Reading a strand-and-helix minibinder against an SprT-like domain

The target here is an SprT-like domain-containing protein from the Patescibacteria group, and the binder is a 69-residue minibinder. We follow one design through successive rounds of mutation, each made on the template, the best version so far. All structures and all effects on binding come from a prediction model and its scoring of the interface, not from experiments, so whether any of these proteins really binds is unknown.

Target sequence: MRTQEEIIKNLFPHICKILKVEGLHFRPMRRVGEINTKKSYAVGRINLKTKTITLDLYTPKKREPKKISSILRVLAHEIAHIQKPPYYQKYGGRLIIRKHYPRFYKQVNKNIEVMKGDRVVGKYFRLIKN

Starting design: EPEHEFREKDFEEYWRYVARENRMSDADLQRIRDLYDEFRAAGVDMVDASFAAGKKGAAEARRRRREQQ

Structure prediction before any mutation:
């Protein structure tokens, strides 16, 4: 029986290949104890300098194994930050950083559709459970 | 060097994007939020629920427009 971490580690190189991105690294998010779900919390992150994507593999409240499709959707989001990078925009005399703009979200959806259409990865979007 | 996080609060921003792409009203956007709550109450994982709510809400809005033609 494979863990969430083993499943994602095995899929990660292939996902990068089908999404045509290079130099990315996957790490599971390491959390000790229950997180406060009454406030906003991270389900994933990317460090653009190190190209490291960190994903939470467990549910926020009960810390149970997350559905693989859910993890893959977060991965699609984080990879989109490489494909459609943050940029600076002048607004009211100040520079602001734009990270989640329309073309970024379009890329996230495209990444998900590519994953769904792949023979290996797409199976996880059709499962009722892991 | 700050990390770029994907947080639960970002779901609203995504839904607003879905609403714009599908010419949805504020009421249609509220329907997405309600669908998300329904999916969550049914035990659907939060990220799956966020995408499902957006997809279903947009499909409903498109269907309503077709039926009004």
């Amino acid at each position: 029986m494979r863990t969430q971490e083993e499943i994602i580690k095995n899929l990660f190189p292939h996902i990068c290949k089908i999404l045509k991105v290079e130099g990315l690294h996957f790490r599971p998010m390491r959390r000790v104890g229950e997180i406060n779900t009454k406030k906003s919390y991270a389900v994933g992150r990317i460090n653009l300098k190190t190209k490291t994507i960190t994903l939470d593999l467990y549910t926020p409240k009960k810390r149970e194994p997350k559905k693989i499709s859910s993890i893959l959707r977060v991965l699609a989001h984080e990879i989109a930050h490489i494909q459609k990078p943050p940029y600076y925009q002048k607004y009211g005399g100040r520079l602001i950083i734009r990270k989640h703009y329309p073309r970024f979200y379009k890329q996230v959806n495209k990444n998900i559709e590519v994953m769904k259409g792949d023979r290996v990865v797409g199976k996880y979007f059709r499962l009722i459970k892991n | 060097e700050p990390e770029h996080e994907f947080r639960e609060k970002d779901f609203e921003e995504y839904w607003r994007y879905v609403a714009r792409e599908n010419r949805m009203s504020d009421a249609d956007l509220q329907r997405i939020r309600d669908l998300y709550d329904e999916f969550r109450a049914a035990g659907v994982d939060m990220v799956d629920a966020s995408f499902a709510a957006g997809k279903k809400g947009a499909a409903e809005a498109r269907r309503r427009r077709r039926e009004q033609q």

The starting design sits on the target in three places. Its first strand, around E3 to F6, runs beside the target strand V43 to N47, pairing backbone to backbone, while F6 points its ring at V43, V74 and H77. The first helix carries Y14 and Y17 to P102 and Y105. The third helix, with the loop residue D45 just before it, lies against the target helix holding S69, S70, R73 and V74, and F51 reaches R73, V108 and I112. Much of the surface around this site is basic, with R45, K66, K67, R73 and K99 all nearby.

Is binding lost with E3L + Y17I + V47D? In the template, E3 forms a salt bridge with the target's R45 and also touches N47, Y17 lies against P102 and Y105, and V47 nestles among S70, R73 and V74. Yes, predicted binding declines, and by a wide margin. The model no longer places the binder with confidence, so there are no new contacts to read. L3 cannot pair with the charge on R45, which may contribute, but the three mutations can't be told apart. The template stays as it was.

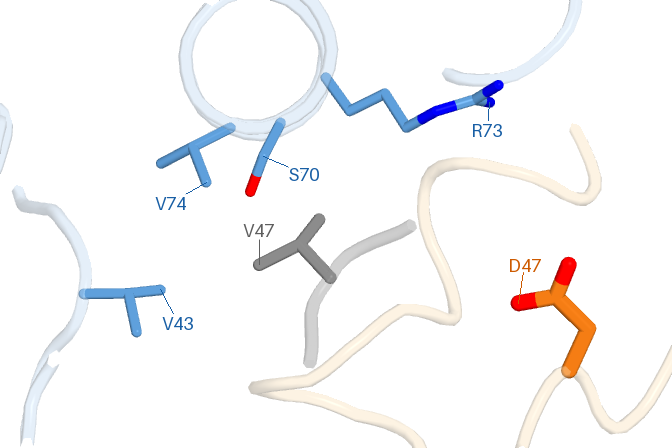
V47D laid onto the earlier design's pose, near V43, S70, R73 and V74, with the old side chain in gray, the new one in orange and the target's residues in blue. Throughout, dashed lines are the polar contacts of just the one model drawn; the description keeps to bonds found in a majority of the models.

Does P2T + Y17W + A27E sacrifice binding strength? P2 and A27 have no steady contact with the target, while Y17 covers P102 and Y105. No, predicted strength improves, and this mutant becomes the template. W17 keeps both of its old neighbors and adds K106 and N109, and the backbone of T2 now hydrogen-bonds with L48. E27 still touches nothing steadily. The larger aromatic surface of tryptophan probably helps, though the gain belongs to the set, not to any one mutation.

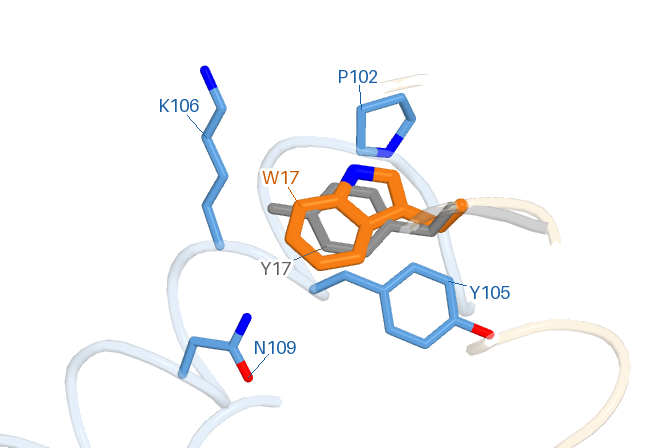
Y17W beside P102, Y105, K106 and N109 of the target.

Does the R7I + F51W variant weaken or strengthen the association of the binder with the target? R7 hydrogen-bonds to S40, both to its side chain and to its backbone, and lies over Y41 and A42. F51 rests on R73, V108 and I112. The model says it weakens it, severely, so the template is kept. I7 now touches only A42, and W51 only R73. D48 picks up a salt bridge with K67 but drops its hydrogen bond to S69. Isoleucine has no polar group to replace arginine's hydrogen bonds, a likely part of the loss, but the change at 51 may matter as much.

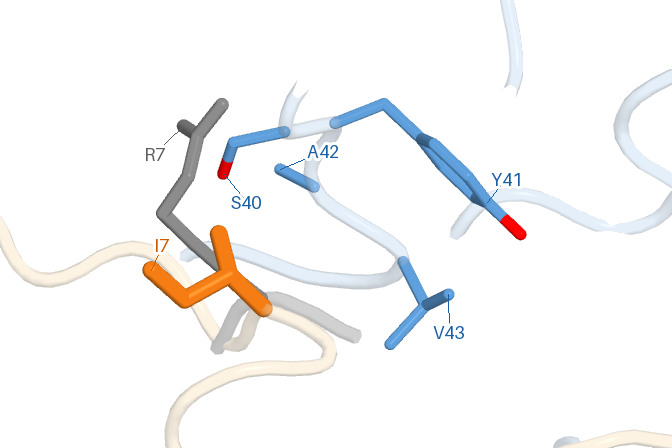
R7I near S40, Y41, A42 and V43 of the target.

Is binding lost with E3D + E8D? E3 holds its salt bridge with R45, and E8 leans on Y41. No, predicted binding is preserved, at about the template's level, and the template is unchanged. D3 still touches R45 and gains a hydrogen bond to N47, though the salt bridge is no longer seen. D8 hydrogen-bonds to S40 and Y41. Both mutations keep the negative charge, which probably explains why so little changes.

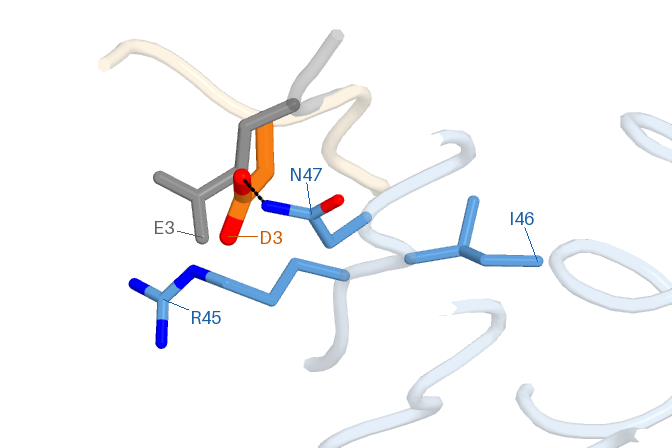
E3D beside R45, I46 and N47 of the target.

Does E5D + K9L + G43Q sacrifice binding strength? E5 touches A42 and R45, K9 only grazes S40, and G43 has no steady contact. Yes, a great deal of strength is sacrificed in the prediction, and the template carries on. The binder has no reliable modelled position, and the earlier contacts don't explain so large a drop: D5 keeps its charge, and the other two sites contributed little. The cause stays open.

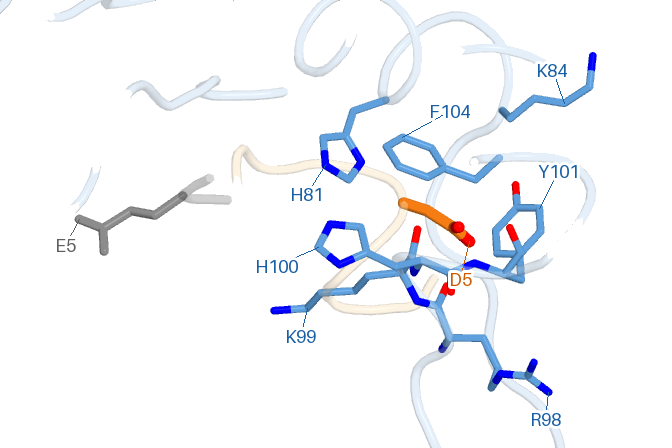
E5D laid onto the earlier design's pose, with H81, K84, R98, K99, H100, Y101 and F104 of the target drawn.

Does the H4P + R7L + G43S variant weaken or strengthen the association? H4 pairs through its backbone with I46 and touches L48, P86 and K99. R7 makes its hydrogen bonds to S40, and G43 is free of the target. It is predicted to weaken it, again heavily, and the template stands. The modelled pose is too uncertain to show what replaces the old contacts. Proline generally fits poorly in a paired strand, which may be the trouble, but losing arginine at 7 is an equally open explanation.

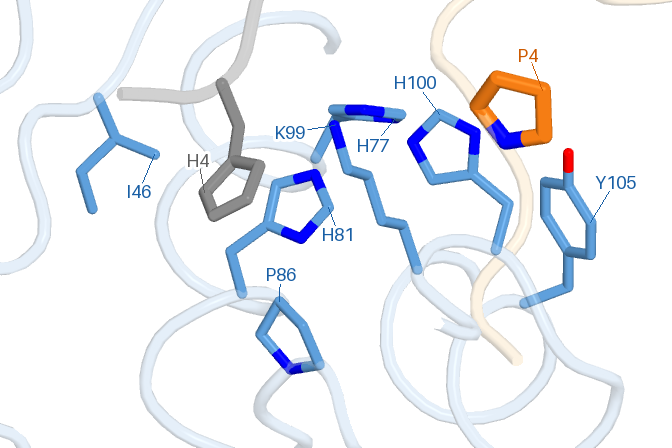
H4P laid onto the earlier design's pose, near I46, H77, H81, P86, K99, H100 and Y105.

Is binding lost with F6A? F6 does two jobs: its backbone pairs with V43 and G44, and its ring fills the space between V43, V74 and H77. Yes, computed binding declines steeply, and the model loses its confidence in the pose. The template is retained. With only one mutation, the effect can be assigned to this position. Alanine is probably too small to fill the place of the ring.

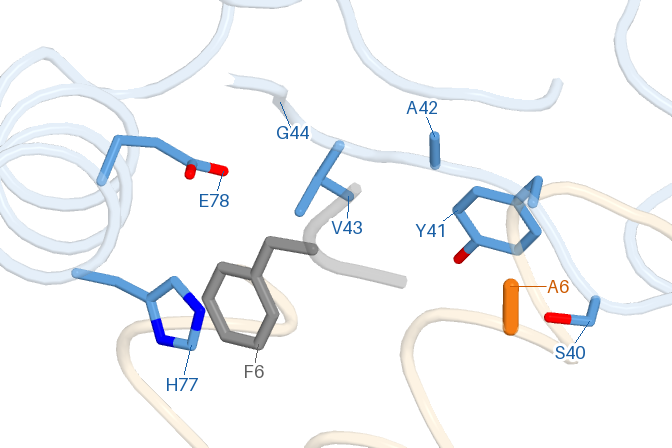
F6A laid onto the earlier design's pose, near S40, Y41, A42, V43, G44, H77 and E78.

Does E3Y + R7V sacrifice binding strength? This mutant replaces the partner of R45 and the partner of S40 together. Yes, the predicted strength falls far below the template, which remains in place. No dependable arrangement comes out of the model. Neither new side chain carries a charge, so the salt bridge from position 3 is no longer possible. That is a reasonable suspect, but the two mutations aren't separated.

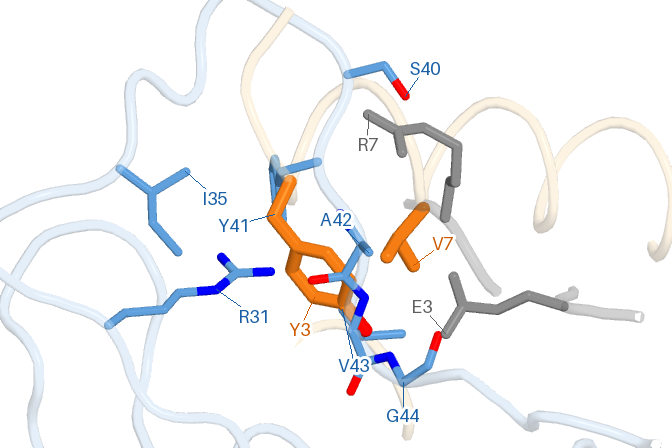
E3Y and R7V laid onto the earlier design's pose, near R31, I35, S40, Y41, A42, V43 and G44.

Does the K9R + D10N + D45N variant weaken or strengthen the association? K9 brushes S40, D10 brushes H100 and Y105, and D45 hydrogen-bonds to S70. The prediction is that it weakens it, by a large amount, so nothing is carried forward. The pose can't be trusted here either. Two negative charges disappear beside a basic surface, which may hurt, but the contacts don't show which mutation is responsible.

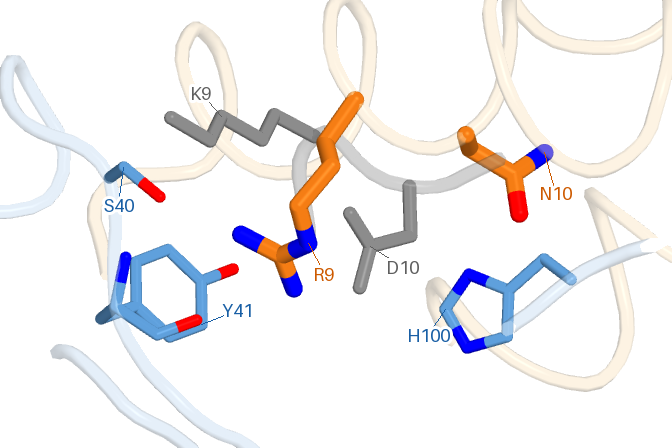
K9R and D10N laid onto the earlier design's pose, near S40, Y41 and H100.

Is binding lost with D45E? This mutant lengthens the acid that hydrogen-bonds to S70. Yes, predicted binding declines strongly, and the template stays. Yet E45 keeps S70 and adds a salt bridge with K66. Elsewhere, E3 trades its contact with R45 for N47, and F51 lets go of V108. Perhaps the longer side chain disturbs the fit around it. Whatever the cause, an extra salt bridge doesn't guarantee a better predicted interface.

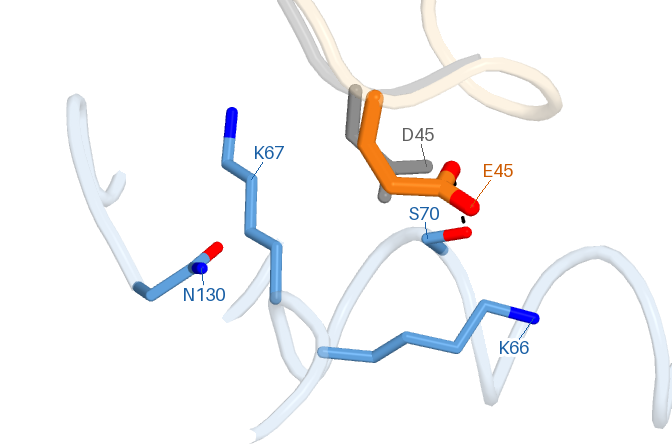
D45E beside K66, K67, S70 and N130 of the target.

Does E8Q + M46D sacrifice binding strength? E8 touches Y41, and M46 covers Y41 and V43. No, the modelled strength improves, and this mutant is the new template. D46 hydrogen-bonds to Y41 and forms a salt bridge with K66, while the backbone of Q8 pairs with Y41. Nearby, D45 swaps its hydrogen bond to S70 for one to the backbone of K67. An acid opposite a lysine is a sensible match, though Q8 may share the credit.

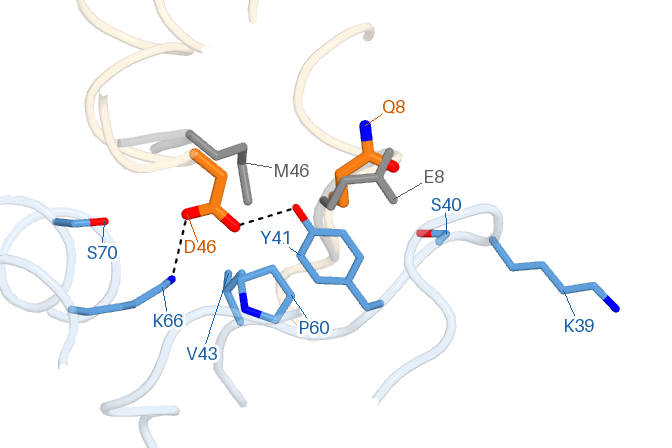
M46D and E8Q near K39, S40, Y41, V43, P60, K66 and S70.

Does the F6L + F51L variant weaken or strengthen the association? Both phenylalanines sit on mixed ground: F6 against V43, V74 and H77, F51 against R73, V108 and I112. By prediction it weakens it, drastically, and the template is unchanged. The complex can't be modelled with confidence. Leucine is still greasy but lacks an aromatic ring, which may be what these sites miss. The pair doesn't reveal which loss counts more.

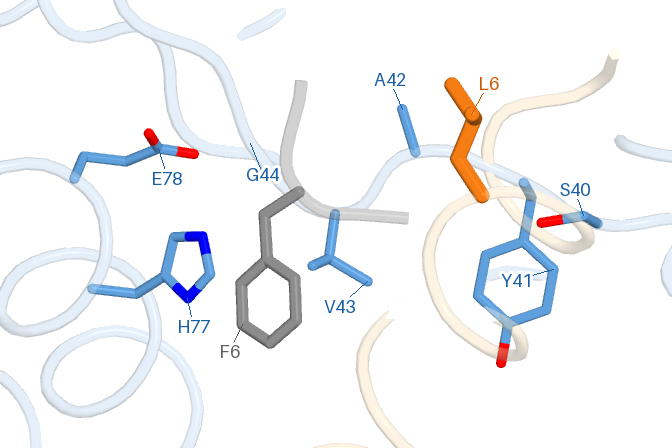
F6L laid onto the earlier design's pose, near S40, Y41, A42, V43, G44, H77 and E78.

Is binding lost with F51Y? Here the ring at 51 stays and gains a hydroxyl. No, predicted binding is preserved, roughly level with the template, which is kept. Y51 still touches R73 and I112 but leaves V108. Keeping an aromatic side chain is probably enough to hold the site.

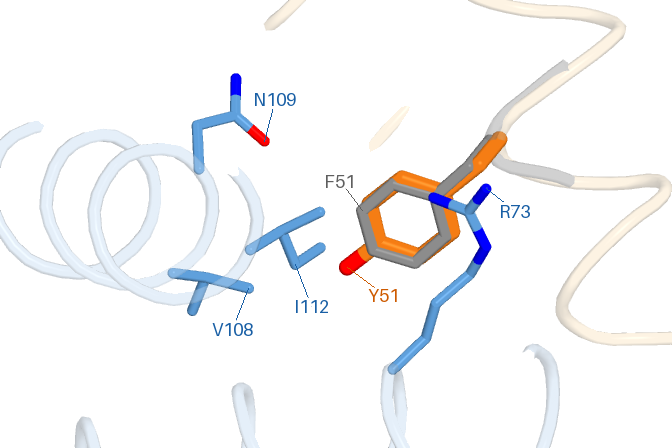
F51Y near R73, V108, N109 and I112 of the target.

Does E1L sacrifice binding strength? E1, at the very start of the chain, makes only faint contact with Y88, I97 and K99. Yes, the model predicts a large sacrifice, with no trustworthy pose, and the template holds. Contacts this faint don't account for the size of the effect.

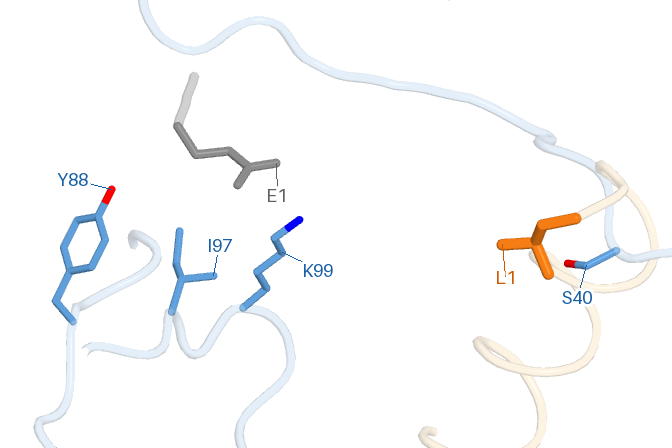
E1L laid onto the earlier design's pose, near S40, Y88, I97 and K99.

Does the H4L variant weaken or strengthen the association? H4 pairs through its backbone with I46, touches L48, P86 and K99, and hydrogen-bonds to K99. It is predicted to strengthen it, and L4 joins the template. The backbone pairing survives, and the side chain now touches I46, L48, H81 and K99. The hydrogen bond to K99 and the contact with P86 are gone. A greasy side chain likely suits I46 and L48 better than histidine does.

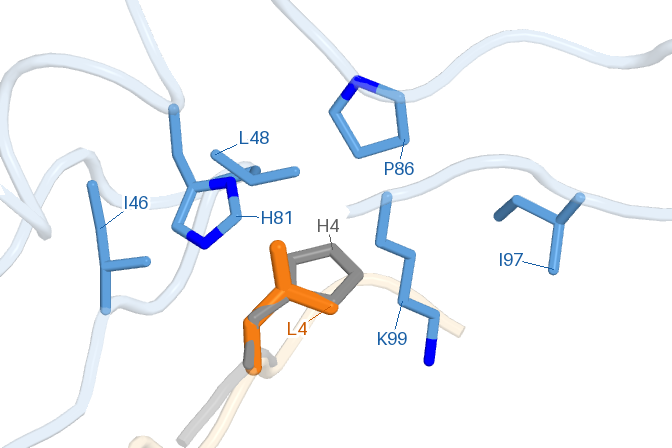
H4L near I46, L48, H81, P86, I97 and K99 of the target.

Is binding lost with K9S? K9 rests lightly on S40. No, it's preserved in the prediction, about equal to the template, which stays. S9 hydrogen-bonds to S40 instead. One modest contact replaces another, which fits the flat result.

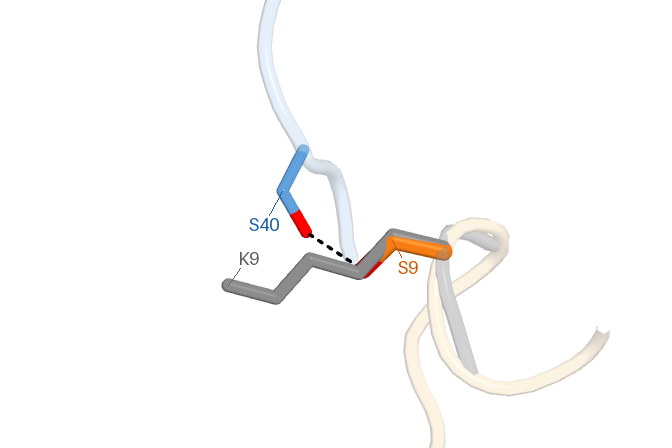
K9S beside S40 of the target.

Does Q8Y + E21Q sacrifice binding strength? Q8 pairs through its backbone with Y41 and touches its side chain, while E21 scarcely meets K106. Yes, much of the predicted strength is sacrificed, and the template remains. Oddly, Y8 keeps the contacts of Q8, and Q21 is as peripheral as E21. The visible losses are farther off, where D48 drops its hydrogen bonds to S70. The contacts at the mutated sites don't explain the result.

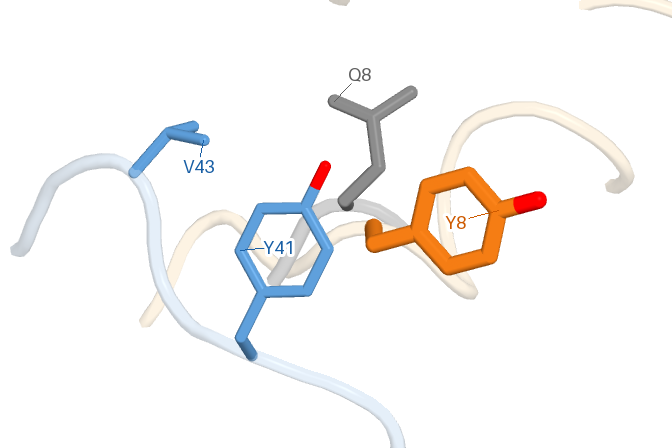
Q8Y beside Y41 and V43 of the target.

Does the E13K variant weaken or strengthen the association? E13 hydrogen-bonds to H100 and touches Y105. It does neither, according to the model, and the template is kept. K13 only skims the same two residues. The original hydrogen bond seems to add little to the predicted binding.

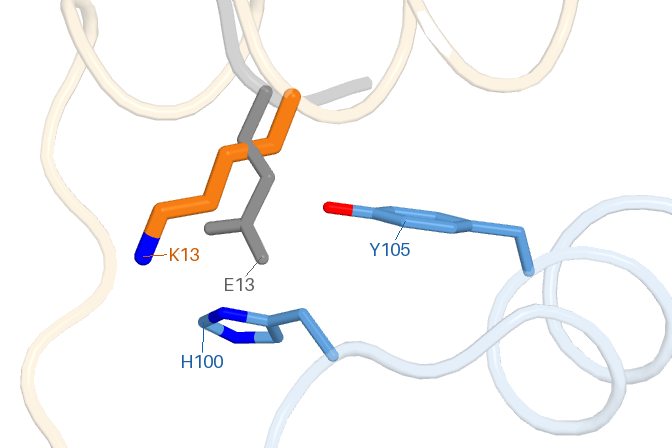
E13K beside H100 and Y105 of the target.

Is binding lost with D45H? In the template, D45 touches K66, K67 and S70, with hydrogen bonds to S70 and to the backbone of K67. Yes, predicted binding declines badly, and the template is not replaced. H45 turns to T59 alone, and D48 loses its hold on S69. Histidine lacks aspartate's dependable negative charge beside those lysines, a probable factor, though D45E shows that charge alone isn't sufficient.

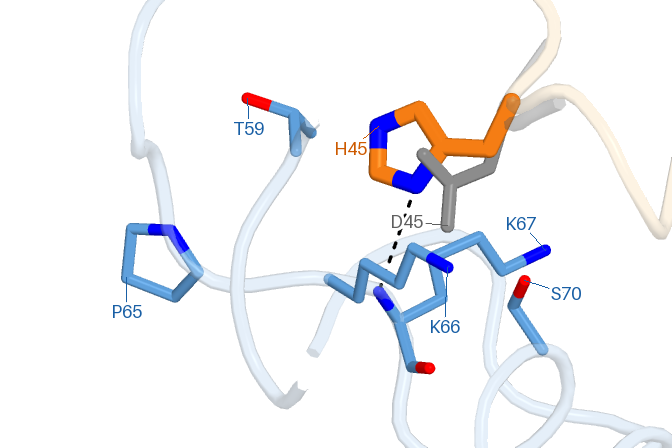
D45H near T59, P65, K66, K67 and S70 of the target.

The best design overall is therefore the H4L mutant, which also carries P2T, E8Q, Y17W, A27E and M46D. It is predicted to be far better than the starting design, with a confidently modelled interface.

Final design: ETELEFRQKDFEEYWRWVARENRMSDEDLQRIRDLYDEFRAAGVDDVDASFAAGKKGAAEARRRRREQQ

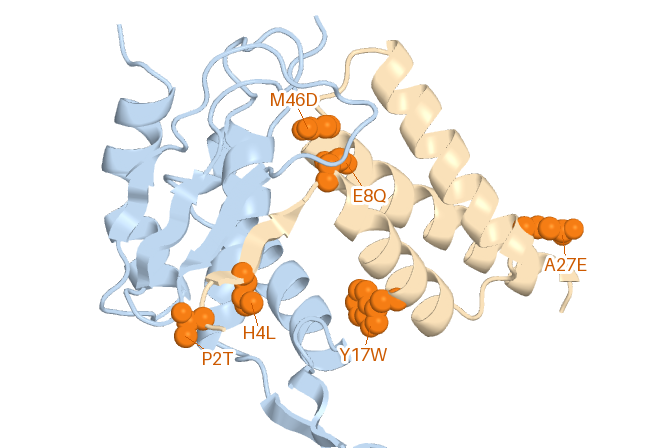
The whole final complex, with the target in pale blue, the binder in pale orange and the side chains that differ from the start as orange spheres.

What does this target want from a binder? The predictions favor a first strand that pairs with V43 to L48 and alternates its chemistry. Position 3 wants an acid for R45, and aspartate serves about as well as glutamate. Position 4 wants a greasy side chain, with leucine ahead of histidine. Position 6 wants phenylalanine: alanine fails alone, and leucine fails in company. Arginine at 7 looks valuable for S40, since isoleucine, leucine and valine all appear in losing mutants, though never alone.

On the helices, a broad aromatic at 17 suits P102 and Y105, and an aromatic at 51 suits R73 and I112. Tyrosine works at 51, while the poor result with tryptophan came alongside R7I. Near K66, K67 and S70, the predictions favor aspartate at 45 in particular, because both glutamate and histidine fail there alone. Aspartate at 46 looks helpful, with its credit shared with Q8. Positions 9 and 13 are more forgiving, as K9S and E13K show.

The things to avoid are shrinking F6, swapping D45 even for a close relative, and putting a greasy residue at position 1, although the contacts don't explain that last one. It is also wise not to judge a mutation by its new contacts alone: D45E gains a salt bridge and is still predicted to bind far worse.